The target is an acyl carrier protein from Streptomycetaceae, possibly a single domain of the full protein.

Target sequence: MNSEESILELLQRALVGKFQNPPESVGADAAMTDLLIDSLMIVEMAITIHDDFAVTVGDDELRRGTLGELAARINERKEAP

Starting binder, a nanobody (VHH), with both chains numbered sequentially as shown: QVQLVETGGGLVQPGGSLRLSCTASGFTGSNPYMTWYRQAPGKQRELVAVIELDDGNTNYTDSVRGRFTISRDNTKNMVYLQMNSLKPEDTAVYYCNVFMNFSWGQGTQVTVSS

This is the structural model for those sequences.
Amino acid sequence: MNSEESILELLQRALVGKFQNPPESVGADAAMTDLLIDSLMIVEMAITIHDDFAVTVGDDELRRGTLGELAARINERKEAP
Amino acid sequence: QVQLVETGGGLVQPGGSLRLSCTASGFTGSNPYMTWYRQAPGKQRELVAVIELDDGNTNYTDSVRGRFTISRDNTKNMVYLQMNSLKPEDTAVYYCNVFMNFSWGQGTQVTVSS
Repeated sequence: MNSEESILELLQRALVGKFQNPPESVGADAAMTDLLIDSLMIVEMAITIHDDFAVTVGDDELRRGTLGELAARINERKEAP
Repeated sequence: QVQLVETGGGLVQPGGSLRLSCTASGFTGSNPYMTWYRQAPGKQRELVAVIELDDGNTNYTDSVRGRFTISRDNTKNMVYLQMNSLKPEDTAVYYCNVFMNFSWGQGTQVTVSS
């Protein structure tokens, strides 16, 4: 069973590895608007989330809130019937 | 069902130009982005360009920035990719898509060879 923390760690790894965000900038409290600064990053992250978790997120969800909130939402959708 | 038709590919020499076209239809709900991807033989499909349909903002992967231009036709569901200063590494099948759609069209082959 994946926990919210496990999803957060995978998102952090993607942000650092694929999107070249500095490791110190990808804390749970980081604002998504600071992490995904253009539409190319938003589209790539949406695809990454779908590929890794079989979860669909909207572009609005990637533009608002914090990284931790996104991880929680992904976890909830992953476990929904 | 989303339907995607790509056209305009061909064989060109390095330094040449091509203009690709994409017709997208069959949407359910609103679509915030139109995109171009490409897939070279033996490689993963990669995102090339994005246009935001509300405000027309464009973004590009670094390897094509300054050489490729994505644009749209406001009166139809058409998106274009103008490709200038083509290089052999641009050789690929090019695909258009809409946001979070995982069904692909046939694509259009671009071959850049001397």

Every structure and every binding outcome below is computed, not measured.

The first step makes two changes in CDR1, Pro32→Leu and Thr35→Gly. For this variant, we'd expect binding to be on par with the baseline's. In the baseline, Pro32 lies against the target's Asp59, and Leu32 does the same. Thr35 touches the target's Val43, a contact that Gly35 gives up, having no side chain to reach with. Elsewhere, the binder's Tyr33 gains a hydrogen bond to Asp59, while Glu52 loses its salt bridge with the target's Arg63. The gains and losses may roughly cancel. The baseline stays as it is.

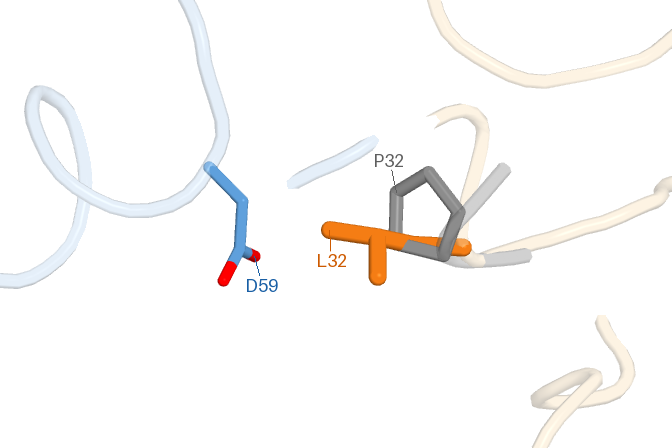
Close-up of Pro32→Leu with the target's Asp59; the old side chain is gray, the new one orange and the target residue blue. Here and below, any dashes link polar atoms that lie close in one sampled model; the description keeps to bonds found in a majority of the models.

The next step pairs Val50→Trp in CDR2 with Phe99→Asn in CDR3. Together they make predicted binding much weaker. Val50 sits against the target's Leu40 and Val43, and Phe99 covers Val43, Ala46, Gly58 and Asp59. The model gives no reliable placement for either new side chain, so the new contacts can't be read. A plausible reason for the drop is that Asn99 is too small and polar to replace a phenyl ring on a largely nonpolar patch, but Trp50 may be just as much to blame. The baseline is kept.

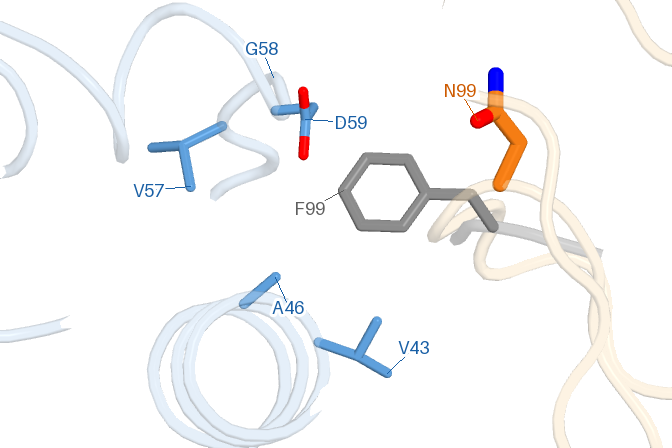
Close-up of Phe99→Asn with the target's Val43, Ala46, Val57, Gly58 and Asp59.

This step combines Asn59→Trp in CDR2 with Phe102→Lys in CDR3. For this variant, binding to the target probably deteriorates, and by a large margin. Asn59 touches the target's Asp38 and hydrogen-bonds to Ser39; Phe102 rests on His50. Neither replacement is placed with any certainty in the predicted complex. One likely factor is bulk, since Trp is far larger than the Asn it replaces. Lys102 also swaps an aromatic ring for a charged chain, and the pair can't be separated here. The baseline does not move.

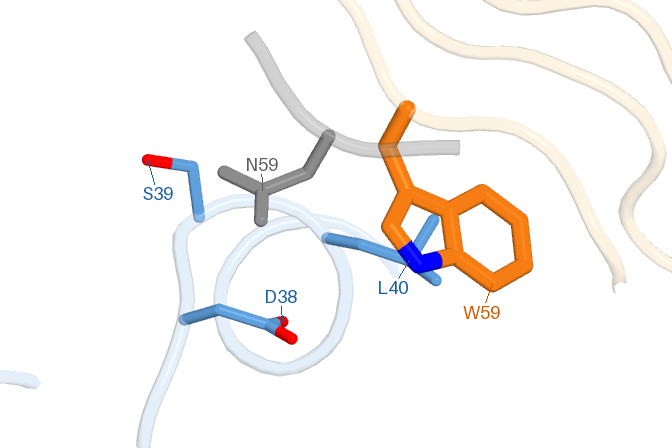
Close-up of Asn59→Trp with the target's Asp38, Ser39 and Leu40.

Here the changes are Tyr33→Val in CDR1 and Phe102→Leu in CDR3. Scoring of the pair against the target places it far below the baseline, as a prediction. Tyr33 is a busy residue: it lies against the target's Ser39, Ile42, Val43 and Asp59 and hydrogen-bonds to Arg63. Phe102 again starts out on His50. With the variant's pose unsettled, only the old contacts are informative. They suggest that Val33 falls short because it has neither the ring nor the hydroxyl of Tyr, though Leu102 could contribute. The baseline carries on unchanged.

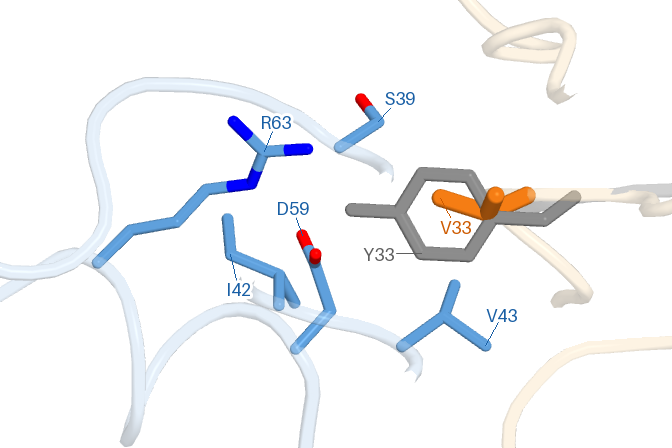
Close-up of Tyr33→Val with the target's Ser39, Ile42, Val43, Asp59 and Arg63.

Two changes come next, Pro32→Tyr in CDR1 and Val50→Glu in CDR2. There is reason to expect that they make binding to the target much weaker. Pro32 begins against the target's Asp59, and Val50 against Leu40 and Val43. The prediction is too uncertain to show where Tyr32 or Glu50 goes. Glu50 would put a negative charge where a small nonpolar side chain faces two nonpolar target residues, which probably costs binding. Tyr32 may add to the loss. The baseline stands.

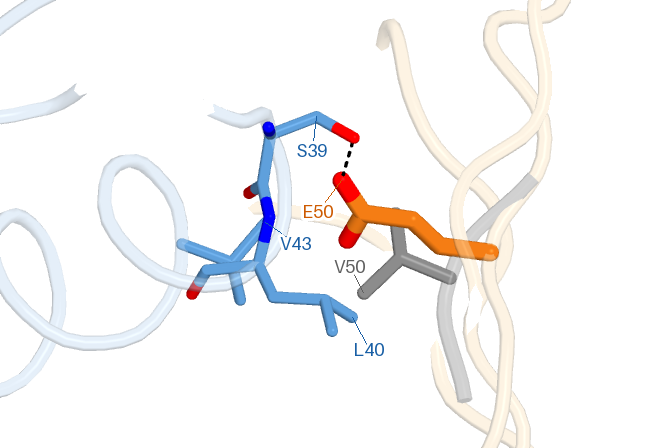
Close-up of Val50→Glu with the target's Ser39, Leu40 and Val43.

Both changes in this step are in CDR3: Met100→Trp and Phe102→Gln. It seems that the variant binds the target less strongly than the baseline, a plain predicted loss. Met100 reaches the target's Ala46, His50 and Thr56, whereas Trp100 keeps only Thr56. Phe102 sits on His50; Gln102 stays there and adds a hydrogen bond to it. That new bond evidently doesn't make up the difference. The likeliest reason is the contact lost at position 100, where the rigid, bulky Trp seems to fit less well than flexible Met. The baseline is retained.

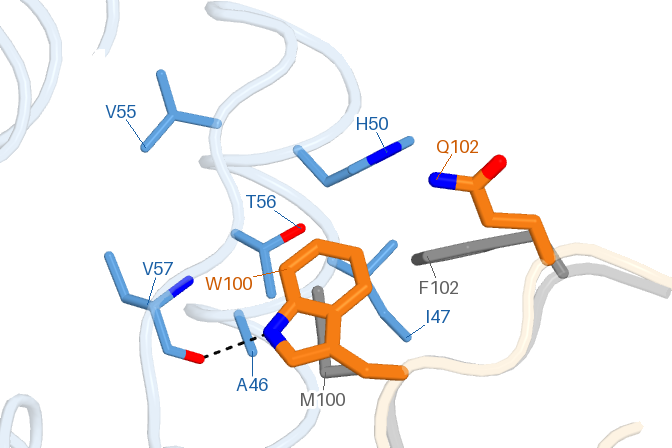
Close-up of Met100→Trp and Phe102→Gln with the target's Ala46, Ile47, His50, Val55, Thr56 and Val57.

This step changes Tyr33→Leu in CDR1 and Glu52→Val in CDR2. For this variant, we'd expect binding to be much weaker than the baseline's. Tyr33 brings its broad contact with the target's Ser39, Ile42, Val43 and Asp59 and its hydrogen bond to Arg63. Glu52 touches Ser39 and forms a salt bridge with the same Arg63. The new arrangement can't be trusted in detail, but neither Leu nor Val can make a polar bond to Arg63 through its side chain, and that probably matters. Which change costs more is unknown. The baseline is the same as before.

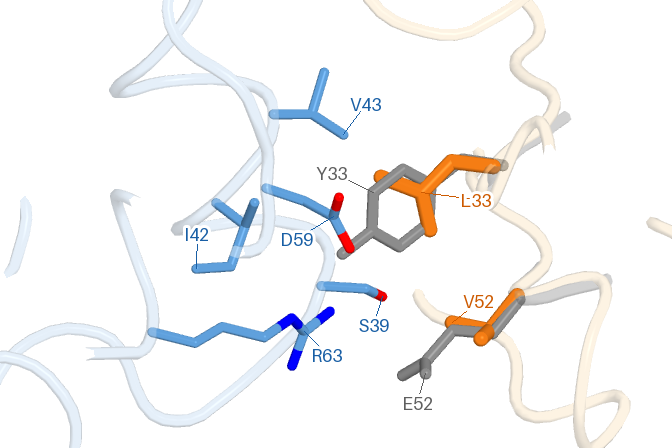
Close-up of Tyr33→Leu and Glu52→Val with the target's Ser39, Ile42, Val43, Asp59 and Arg63.

Now Glu52→Thr and Asn59→Tyr are tried together, both in CDR2. They make predicted binding much weaker. Before the step, Glu52 pairs with the target's Arg63 and touches Ser39, while Asn59 touches Asp38 and hydrogen-bonds to Ser39. Afterwards the model leaves both side chains without a dependable position. Thr52 has no charge to offer Arg63, which may explain part of the drop; Tyr59, much bulkier than Asn, may explain the rest. The baseline remains in place.

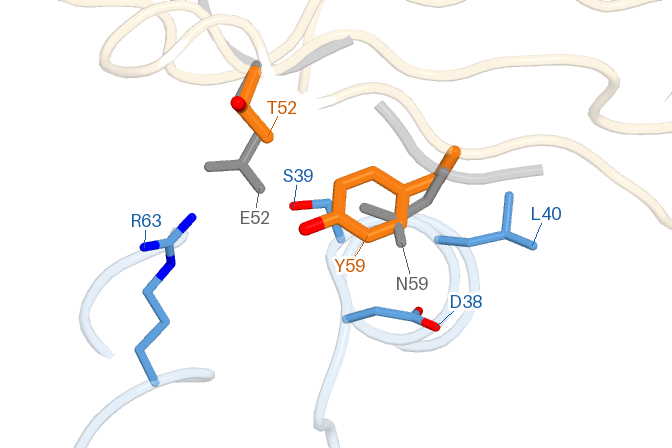
Close-up of Asn59→Tyr and Glu52→Thr with the target's Asp38, Ser39, Leu40 and Arg63.

The changes here are Pro32→Thr in CDR1 and Phe102→Tyr in CDR3. For this variant, binding to the target probably improves. Thr32 no longer holds the contact that Pro32 has with the target's Asp59. Tyr102 keeps Phe102's contact with His50, adds Ile47, and uses its side chain to hydrogen-bond to the backbone of Ala46. Elsewhere, Tyr33 gains a hydrogen bond to Asp59, Phe99 reaches Ile42, and Met100 trades Ala46 for Gly58. The gain plausibly comes from Tyr102, which keeps an aromatic ring and adds a hydroxyl, but the step doesn't isolate it. Both changes are carried forward, and this design becomes the baseline.

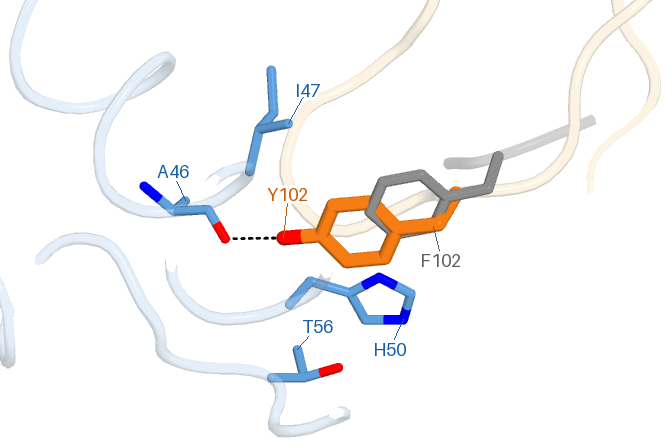
Close-up of Phe102→Tyr with the target's Ala46, Ile47, His50 and Thr56.

On the new baseline, this step makes the changes Tyr33→Ser in CDR1 and Val50→His in CDR2. Scoring of the variant places it far below the baseline in predicted binding. Tyr33 now bonds to both Asp59 and Arg63 of the target, besides lying against Ser39, Ile42 and Val43; Ser33 holds on to none of this. His50 keeps Leu40, loses Val43, and gains contact and a hydrogen bond with Ser39. Thr35, Asn59 and Tyr102 each lose a contact as well. Ser33 is probably just too small to span the area Tyr covers, though His50 may share the cost. The baseline holds.

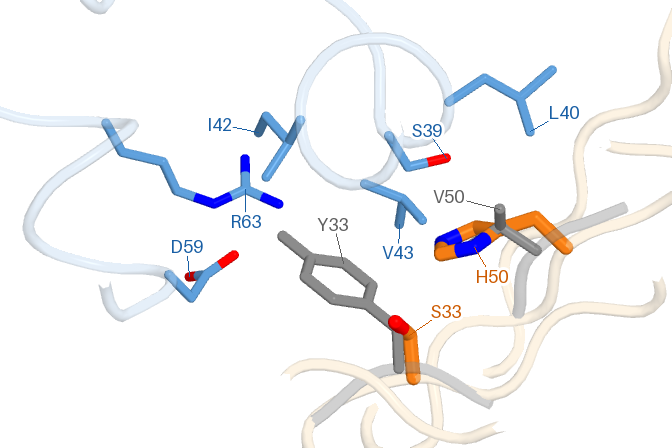
Close-up of Tyr33→Ser and Val50→His with the target's Ser39, Leu40, Ile42, Val43, Asp59 and Arg63.

Next come Tyr33→Arg in CDR1 and Phe99→Tyr in CDR3. There is reason to expect that they make binding to the target much weaker. Arg33 forms a salt bridge with the target's Asp59, but it gives up Ser39, Ile42 and Val43 and sits near Arg63, which has the same charge. Tyr99 keeps most of Phe99's contacts, losing Gly58 and gaining a hydrogen bond to Asp59. Hydrogen bonds made by Asn59 and Tyr102 also disappear. Repulsion between the two arginines is a reasonable suspect, although Tyr99 can't be cleared. The baseline is untouched.

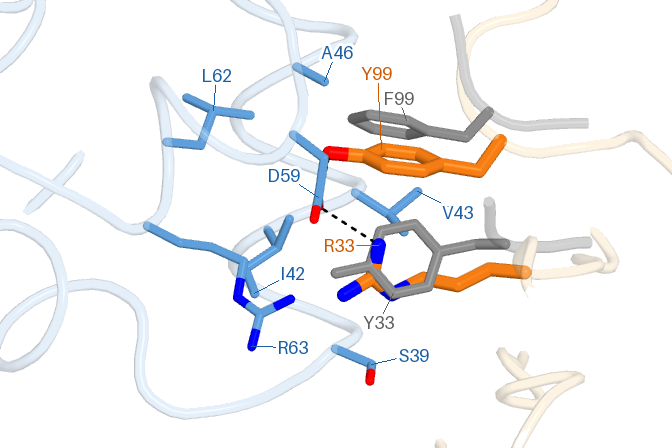
Close-up of Phe99→Tyr and Tyr33→Arg with the target's Ser39, Ile42, Val43, Ala46, Asp59, Leu62 and Arg63.

This step takes Tyr33→Asn in CDR1 with Tyr102→Gln in CDR3. It seems that the variant binds the target much less strongly than the baseline, as far as prediction can tell. Both changes remove an aromatic ring. Tyr33 is the one lying across Ser39, Ile42, Val43 and Asp59 of the target, and Tyr102 the one on Ile47 and His50 with its bond to the backbone of Ala46. The variant's own contacts are too poorly defined to use. Asn and Gln are polar but offer no ring, which probably hurts at one position or both. The baseline persists.

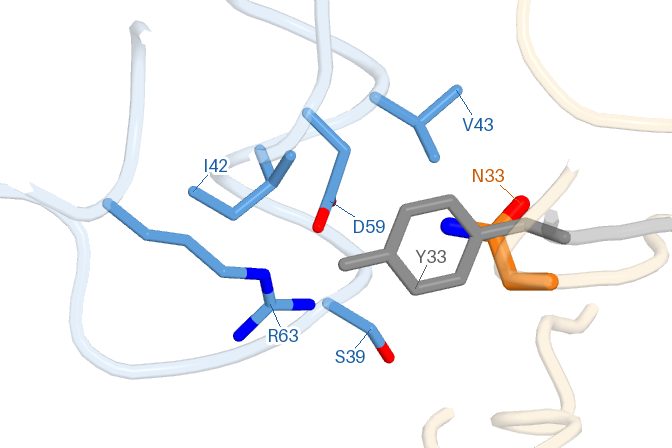
Close-up of Tyr33→Asn with the target's Ser39, Ile42, Val43, Asp59 and Arg63.

Two CDR1 changes follow, Gly29→Ser and Thr35→Glu. For this variant, we'd expect binding to be stronger than the baseline's. Residue 29 has no steady contact with the target before or after. Glu35 touches Val43 just as Thr35 does. Elsewhere, Met100 gains the target's Val57 and Asn59 loses its hydrogen bond to Ser39. These contacts don't account for the gain, and nothing shows which change is responsible. Both are carried forward into a new baseline.

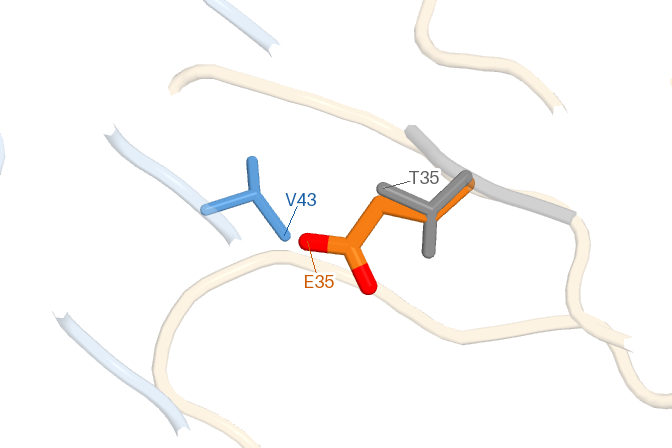
Close-up of Thr35→Glu with the target's Val43.

Here Tyr33→Lys in CDR1 joins Phe99→Tyr in CDR3. The pair makes predicted binding much weaker. Tyr33 still has its wide contact and its hydrogen bonds to the target's Asp59 and Arg63, and Phe99 covers Ile42, Val43, Ala46, Gly58 and Asp59. No convincing pose emerges for the variant. Lys33 would bring a positive charge to a spot beside Arg63 and lose the ring, a likely handicap, while the part played by Tyr99 stays open. The baseline is as it was.

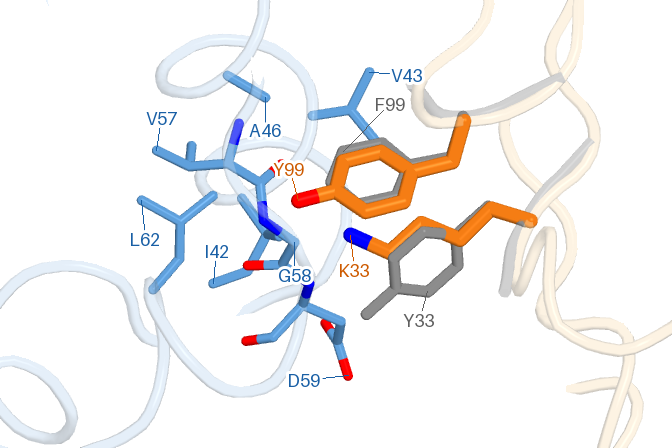
Close-up of Phe99→Tyr and Tyr33→Lys, with the variant laid onto the earlier design's pose, and the target's Ile42, Val43, Ala46, Val57, Gly58, Asp59 and Leu62.

The changes in this step are Thr32→Phe in CDR1 and Asn59→Ile in CDR2. For this variant, binding to the target probably deteriorates sharply. In the current baseline Thr32 touches the target's Asp59, and Asn59 lies against Leu40. The model can't settle where Phe32 and Ile59 belong. Phe32 would set a large nonpolar ring near a charged Asp, which may be unfavorable; Ile59, which loses the polar amide, is an equally possible cause. The baseline is not replaced.

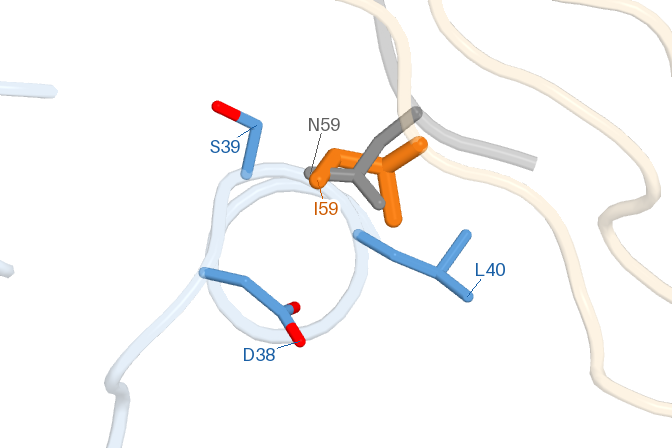
Close-up of Asn59→Ile with the target's Asp38, Ser39 and Leu40.

Asn59→Lys in CDR2 and Phe99→Tyr in CDR3 make up this step. Scoring of the variant against the target places it far below the baseline, again by prediction. Asn59 starts on the target's Leu40, and Phe99 on its patch from Ile42 to Asp59. Neither new side chain has a position worth interpreting. Lys59 is longer and charged, which may suit Leu40 poorly, but Tyr99 is changed at the same time and the two effects can't be told apart. The baseline is kept.

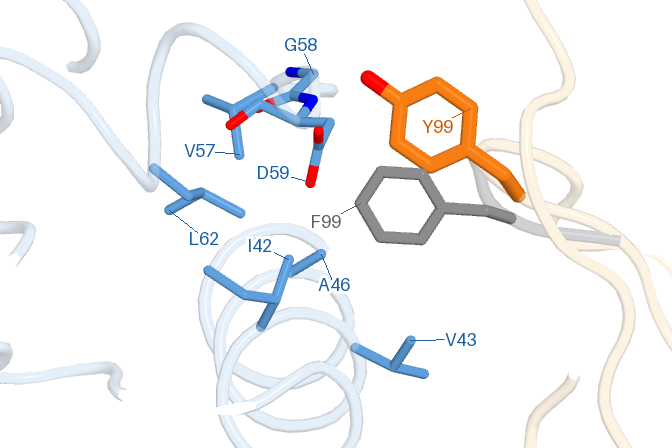
Close-up of Phe99→Tyr, with the variant laid onto the earlier design's pose, and the target's Ile42, Val43, Ala46, Val57, Gly58, Asp59 and Leu62.

This step changes Asn59→Asp in CDR2 and Tyr102→Asn in CDR3. There is reason to expect that they make binding to the target much weaker. Asp59 of the binder still touches the target's Leu40 but now sits close to the target's Asp38, which is also negative. Asn102 keeps His50 and hydrogen-bonds to it, yet loses Ile47 and the bond to the backbone of Ala46. Glu52 regains its salt bridge with Arg63, while Phe99 and Met100 lose contacts. Charge repulsion at position 59 and the missing ring at 102 are both credible causes. The baseline is unchanged.

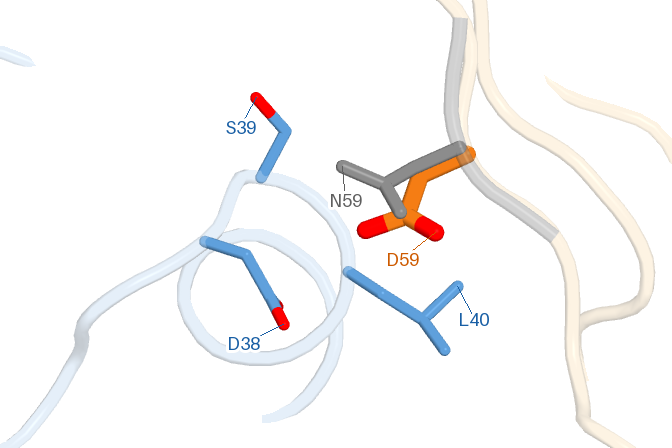
Close-up of Asn59→Asp with the target's Asp38, Ser39 and Leu40.

The best design overall is therefore the current baseline, which carries Gly29→Ser, Pro32→Thr, Thr35→Glu and Phe102→Tyr. It is predicted to bind far better than the starting binder, with moderate confidence in its modelled interface.

Final binder sequence: QVQLVETGGGLVQPGGSLRLSCTASGFTSSNTYMEWYRQAPGKQRELVAVIELDDGNTNYTDSVRGRFTISRDNTKNMVYLQMNSLKPEDTAVYYCNVFMNYSWGQGTQVTVSS

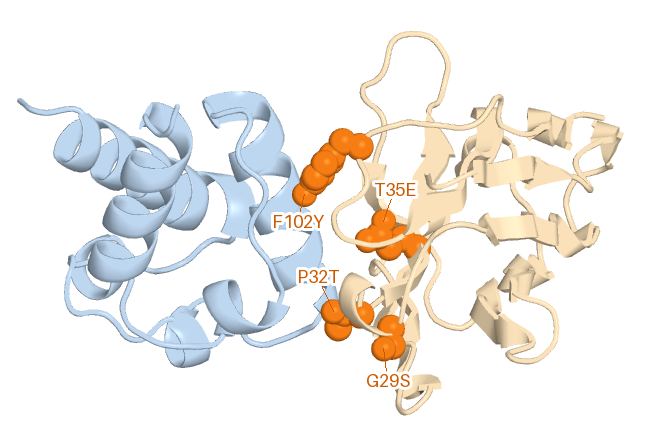
The whole final complex, with the target in pale blue, the binder in pale orange, and the side chains that differ from the start as orange spheres.

For this target, the predictions favor a binder that lays aromatic and nonpolar side chains over the patch formed by Leu40, Val43, Ala46 and Ile47, with polar groups at its edge for Asp59 and Arg63. Position 33 wants Tyr, which supplies both ring and hydroxyl; every nonpolar, small polar or positively charged replacement falls in a much weaker pair. Position 102 also favors Tyr, while Lys, Leu, Gln and Asn appear only in losing pairs. Position 99 is best left as Phe, since Asn and even Tyr never appear in a winning pair.

Position 50 suits a small nonpolar residue such as Val, and Trp, Glu and His are best avoided. Position 59 favors compact, neutral, polar Asn over bulky, nonpolar or charged side chains. Met looks better than Trp at position 100, and Glu52 is worth keeping, although the final model shows it no steady contact. Position 32 is more forgiving: Leu and Thr are tolerated in their pairs, whereas Tyr and Phe occur only in losing ones. Position 35 accepts Gly or Glu, for reasons the contacts leave unclear. Because every step changes two residues at once, these are leanings, not proofs, and single changes would be the way to test them.